The starting design is a 66-residue minibinder that rests its first and third helices against a putative zinc ribbon domain-containing protein.

Target sequence: MVQKTICQSCGTPIVSEEEFGTNADGSLNYEYCRKCFQNGKFTEPNITMEEMIKKVATEMIEIEKIPSKYAYKIAREYIPELKRWRSGPKS

Starting design: SEAALEAAWDEVMAEPIGYMSESEARRLVDRVLRRRLGGALTPALLREYMKRPMYVWRWERARAAQ

Modelled complex:
Amino acid sequence: MVQKTICQSCGTPIVSEEEFGTNADGSLNYEYCRKCFQNGKFTEPNITMEEMIKKVATEMIEIEKIPSKYAYKIAREYIPELKRWRSGPKS
Amino acid sequence: SEAALEAAWDEVMAEPIGYMSESEARRLVDRVLRRRLGGALTPALLREYMKRPMYVWRWERARAAQ
Repeated sequence: MVQKTICQSCGTPIVSEEEFGTNADGSLNYEYCRKCFQNGKFTEPNITMEEMIKKVATEMIEIEKIPSKYAYKIAREYIPELKRWRSGPKS
Repeated sequence: SEAALEAAWDEVMAEPIGYMSESEARRLVDRVLRRRLGGALTPALLREYMKRPMYVWRWERARAAQ
């Protein structure tokens, strides 16, 4: 990818076409990753920002072996600034 | 040792790594790991230990670029 893209729901870098989400018409969505956004909808529409923070931090700890305090520091600083969480204060 | 690895993480994360280029971040991490872990580092261990802070650098860099 010439341009690095960050999922605006979970913050993970998207590095290949297969990792992009999908719109309702099956075309690629360039704002969200496939784990977060499929068929034009969020796969976890009721997840809270705090739950997403925990989910992302846990993945960093378990899969990437990042120390817990830094995984949570990153998730707490980054997730609230993403489009999904920044522009939808209660949704 | 675990204590030395924890100190290395603390030292790296004290820097504004998201504003560093990849090569600057790698040089910082290399310098910290060599100083803190010293003679215990083989080239293979250095490559393995480098992966984790460079993964964090990618997150910090992406955030800084926004």

All structures and binding changes here are computed predictions, not laboratory measurements.

On binder helix 1, Trp9 and Met13 meet the target around Tyr70, while Asp10 forms a salt bridge with target Lys69. On helix 3, Tyr55 and Val56 lie against target Ile66, Trp59 nestles between a target loop and the neighboring helices, and Arg63 reaches toward acidic residues.

## Variant 1: M13V

Problem: Binder Met13 rests on target Tyr70. How would M13V change the interaction with the target?

Solution: It is predicted to weaken it greatly, leaving no reliable pose. Short, branched valine probably cannot reach the ring as methionine does. The starting design remains the incumbent, our best so far.

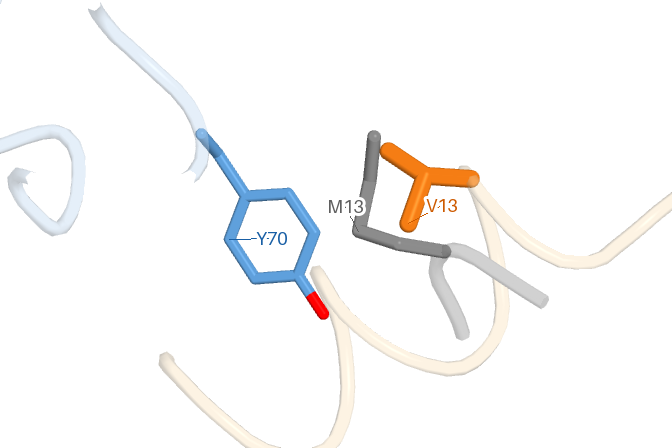
M13V beside target Tyr70, with the old side chain gray, the new one orange and the target blue. The close-ups each come from a single predicted structure, whose polar contacts are dashed; the description keeps to bonds found in a majority of the models.

## Variant 2: Y19H/R63H

Problem: Binder Tyr19, in a loop, has no steady target contact. Binder Arg63 touches target Tyr78 and forms salt bridges with Glu77 and Glu81. Does Y19H/R63H raise predicted binding?

Solution: It does, by a lot, and both changes carry forward. His63 gives up the salt bridges but fits against target Ile6, Gly11 and Tyr78, hydrogen bonding to the Gly11 backbone. His19 makes no steady contact, so His63 seems the likelier cause, though this pair cannot establish that.

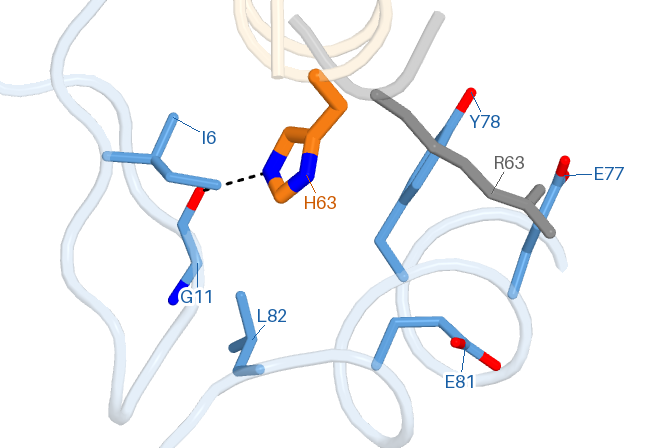
R63H among target Ile6, Gly11, Glu77, Tyr78 and Glu81.

## Variant 3: W9F/M54R

Problem: Binder Trp9 covers target Ile66, Pro67 and Tyr70, while Met54 on helix 3 has no steady contact. Does binding get worse or better with W9F/M54R?

Solution: Much worse, the prediction says, and we keep the incumbent. No dependable pose emerges. Phenylalanine may cover too little of the patch, but the added charge could also matter.

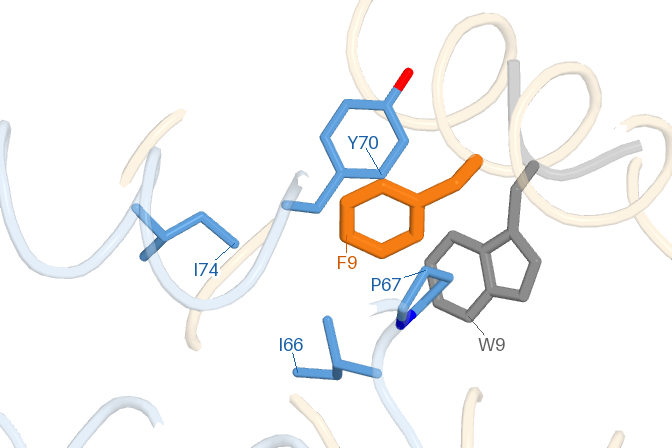
W9F near target Ile66, Pro67, Tyr70 and Ile74.

## Variant 4: W9H/W59D

Problem: Binder Trp9 covers that same patch, and Trp59 spans target Gly11 to Pro13, Val56, Met60, Ile74 and Tyr78. If the incumbent acquires W9H/W59D, which way does binding move?

Solution: Steeply downward, as modelled, and the binder cannot be placed with confidence. Smaller polar groups probably suit these largely nonpolar surfaces poorly, though we cannot divide the blame between them.

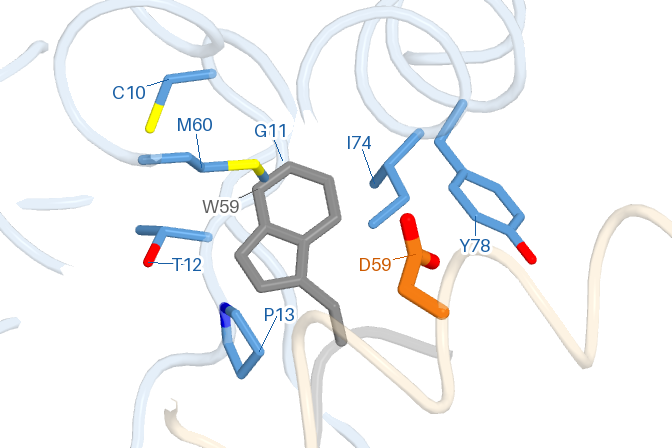
W59D overlaid on the incumbent's pose, near target Pro13, Met60, Ile74 and Tyr78.

## Variant 5: M13E/R52E

Problem: Binder Met13 touches target Tyr70, and Arg52 on helix 3 lies along target Lys65. Is the binder improved by M13E/R52E?

Solution: It appears not; predicted binding worsens sharply and the pose becomes uncertain. Glutamate near a lysine sounds attractive, but charging the nonpolar contact at position 13 may cost more. Neither change is tested alone.

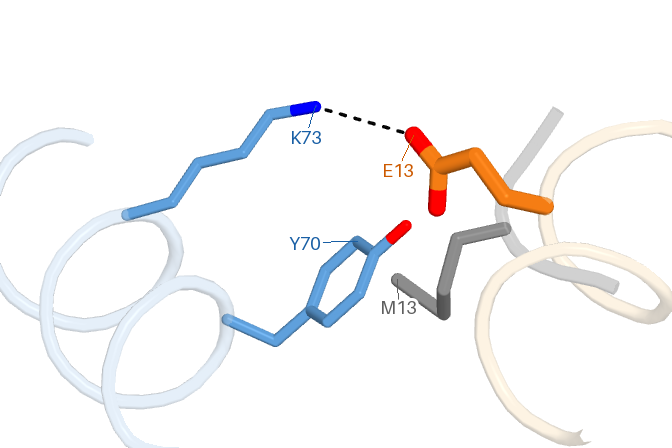
M13E near target Tyr70 and Lys73.

## Variant 6: A62S/H63A

Problem: In the incumbent, Ala62 touches target Pro13, and His63 meets target Ile6, Gly11 and Tyr78. How would A62S/H63A change the interaction?

Solution: It is expected to weaken it severely, with no trustworthy pose. Alanine offers neither histidine's ring nor its side-chain hydrogen bond, a plausible cause, although polar serine may contribute.

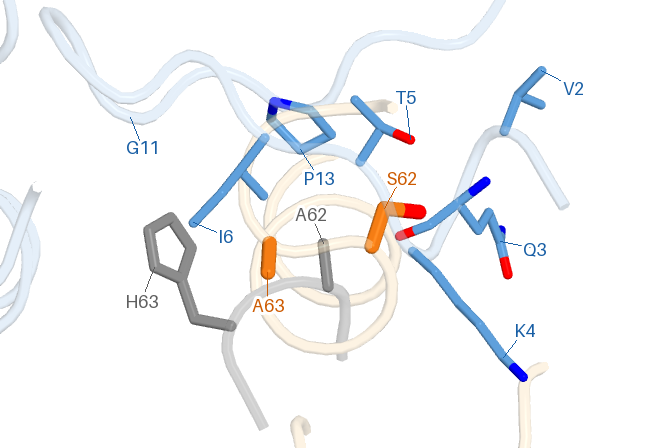
A62S/H63A overlaid on the incumbent's pose, near target Ile6, Gly11 and Pro13.

## Variant 7: R52L/Y55M

Problem: Binder Arg52 touches target Lys65, and Tyr55 leans on target Met60, Glu64 and Ile66. Does R52L/Y55M raise binding?

Solution: It doesn't; it lowers predicted binding drastically, and no convincing pose remains. Flexible methionine may be a poor substitute for tyrosine's flat ring, but we cannot excuse the leucine.

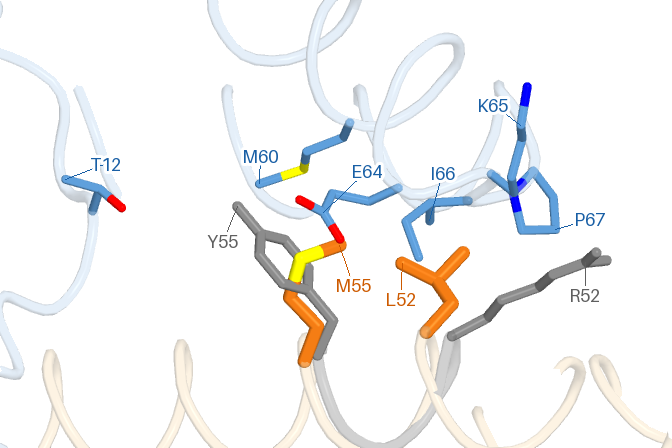
R52L/Y55M overlaid on the incumbent's pose, near target Met60, Glu64, Lys65 and Ile66.

## Variant 8: P53F

Problem: Binder Pro53, in helix 3, has no steady target contact. Does binding get worse or better with P53F?

Solution: Better, by prediction, and P53F joins the incumbent. Phe53 has no steady target contact either, so contacts do not explain the gain. Proline disrupts helical hydrogen bonding, and replacing it may steady the helix carrying Tyr55 and Trp59.

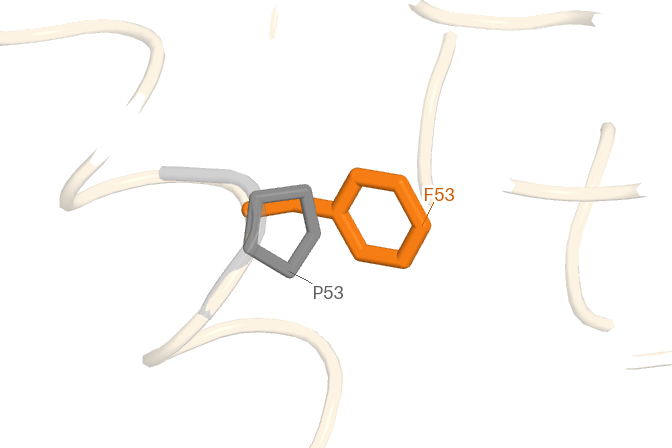
P53F, with no target residue close enough to draw.

## Variant 9: A44G

Problem: Binder Ala44, also in helix 3, makes no lasting target contact. If the incumbent acquires A44G, where does binding move?

Solution: Probably nowhere; the prediction stays flat, and we keep alanine. Glycine makes no lasting contact either, and any added flexibility seems tolerable here.

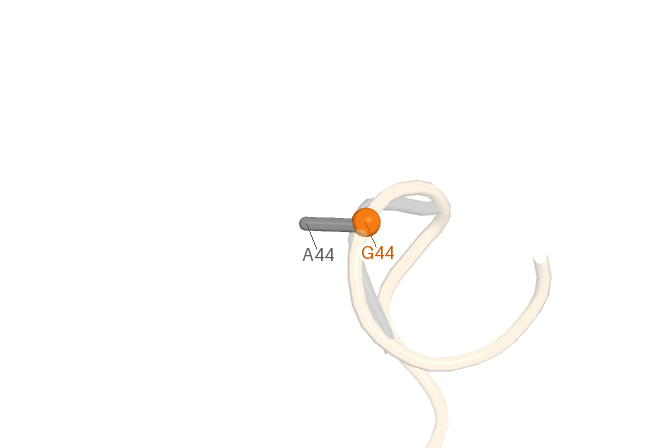
A44G, with no target residue near enough to show.

## Variant 10: E60V/A65E

Problem: On binder helix 3, Glu60 touches and hydrogen bonds to target Tyr78 but sits near the like charge of target Glu77. Binder Ala65 grazes target Lys4. Is the binder improved by E60V/A65E?

Solution: It appears not; predicted binding is about the same, and the incumbent stays. Val60 only brushes Tyr78, and Glu65 finds no steady partner. Relief from repulsion may offset the lost hydrogen bond.

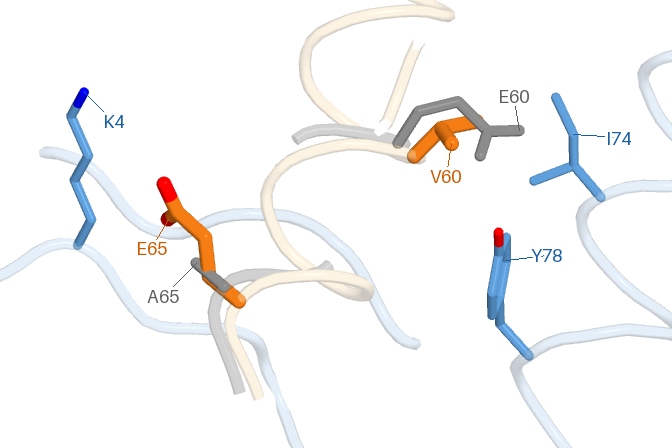
E60V/A65E with target Lys4, Ile74 and Tyr78.

## Variant 11: H63R

Problem: Binder His63 touches target Ile6, Gly11 and Tyr78 and hydrogen bonds to the Gly11 backbone. How would H63R change the interaction?

Solution: It is predicted to weaken it greatly, so histidine stays. Arg63 keeps only Tyr78, and binder Arg58 loses its contact with target Pro13. This reversal isolates position 63, suggesting that the compact ring fits the target loop better than a long, charged chain.

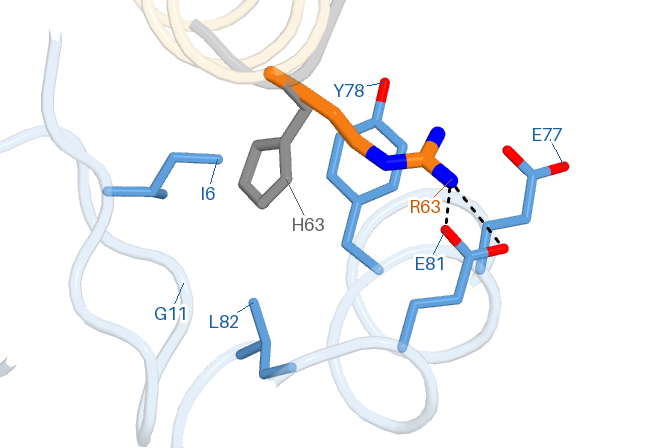
H63R among target Ile6, Gly11, Glu77, Tyr78 and Glu81.

## Variant 12: V56R/R58I

Problem: On binder helix 3, Val56 sits against target Ile66 and Ile74, and Arg58 against target Pro13. Does V56R/R58I raise binding?

Solution: It doesn't; computed binding falls a long way. Ile58 keeps Pro13, but Arg56 retains only Ile74. Binder Ala62 also leaves Pro13, His63 loses its hydrogen bond, and Glu60 no longer sits near target Glu77. A bulky charge between isoleucines may displace the helix, though neither change is isolated.

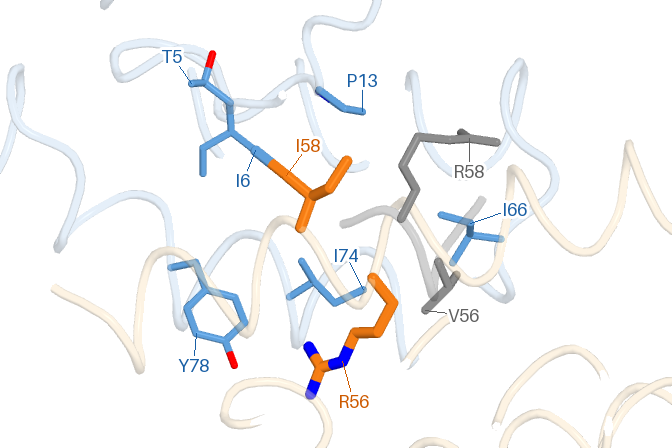
V56R/R58I near target Pro13, Ile66, Ile74 and Tyr78.

## Variant 13: L45K

Problem: Binder Leu45, in helix 3, has no steady target partner. Does binding get worse or better with L45K?

Solution: Most likely neither, according to the prediction, so leucine stays. Lysine finds no steady partner either, which probably explains the tolerance.

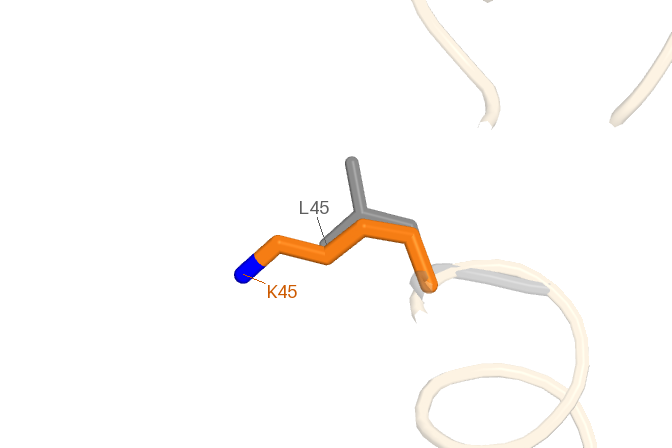
L45K, with no target residue within drawing range.

## Variant 14: R52M

Problem: Binder Arg52 lies along target Lys65. If the incumbent acquires R52M, which way does binding move?

Solution: Probably nowhere; modelled binding stays level, and we keep arginine. Met52 still touches Lys65, suggesting that this contact relies on a long side chain more than on charge.

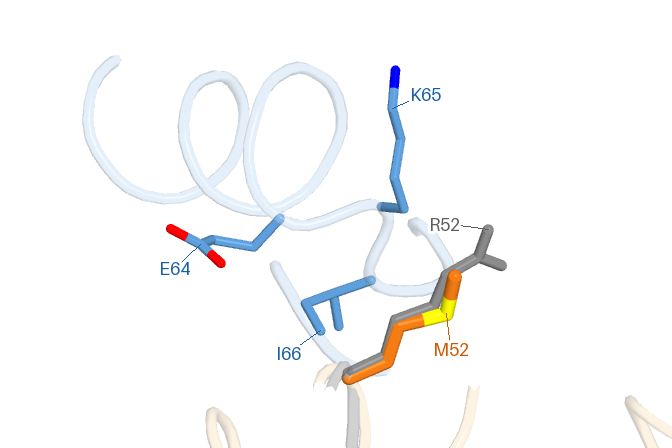
R52M beside target Glu64, Lys65 and Ile66.

## Variant 15: E60L

Problem: Binder Glu60 hydrogen bonds to target Tyr78, close to target Glu77. Is the binder improved by E60L?

Solution: It appears not; predicted binding hardly moves, and glutamate stays. Leu60 settles against target Ile74 and Tyr78, perhaps trading a hydrogen bond and a repulsion for nonpolar contact of similar net value.

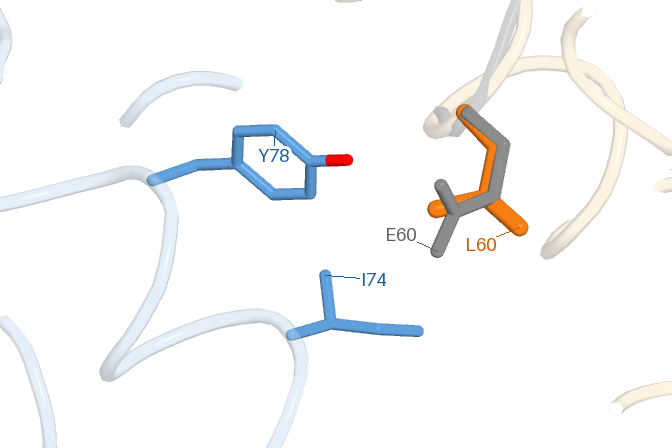
E60L beside target Ile74 and Tyr78.

## Variant 16: W9I

Problem: Binder Trp9 covers target Ile66, Pro67 and Tyr70. How would W9I change the interaction?

Solution: It is expected to weaken it greatly. Ile9 holds Pro67 and Tyr70 but loses Ile66. The patch seems to need tryptophan's breadth, which also fits the paired variants carrying phenylalanine or histidine here.

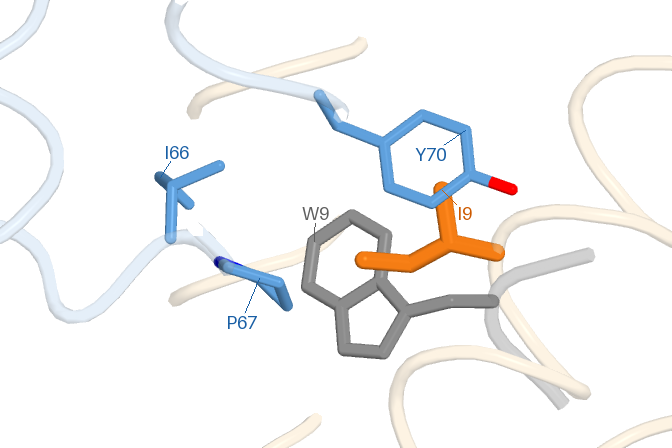
W9I beside target Ile66, Pro67 and Tyr70.

## What the predictions favor

The best design carries Y19H/P53F/R63H. It has a confidently modelled interface and is predicted to bind far better than the start.

Final design: SEAALEAAWDEVMAEPIGHMSESEARRLVDRVLRRRLGGALTPALLREYMKRFMYVWRWERAHAAQ

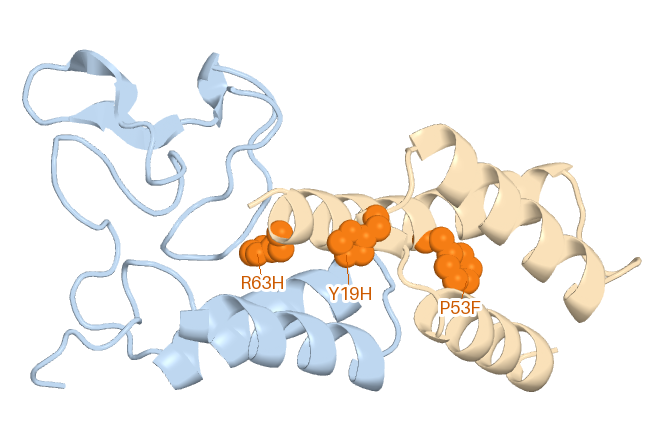
The final complex, with the target pale blue, the binder pale orange and the Y19H/P53F/R63H side chains as orange spheres.

For this target, the predictions favor broad nonpolar coverage with a well-placed hydrogen bond. Single changes give the clearest support to binder Trp9 across target Ile66, Pro67 and Tyr70, a long nonpolar Met13 against Tyr70, and a compact His63 reaching the Gly11 backbone. They also favor phenylalanine over proline at binder position 53, outside the interface.

Paired changes suggest, less firmly, keeping the binder's aromatic Tyr55 and Trp59 and its small nonpolar Val56 and Ala62. Its Asp10 salt bridge persists but is untested, and His19 is never tested alone. Binder positions 44, 45, 52, 60 and 65 each accept a substitution without benefit. What the predictions discourage is shrinking the interface rings, putting charge on the nonpolar patches, and exchanging His63 for arginine, however inviting the nearby target glutamates look.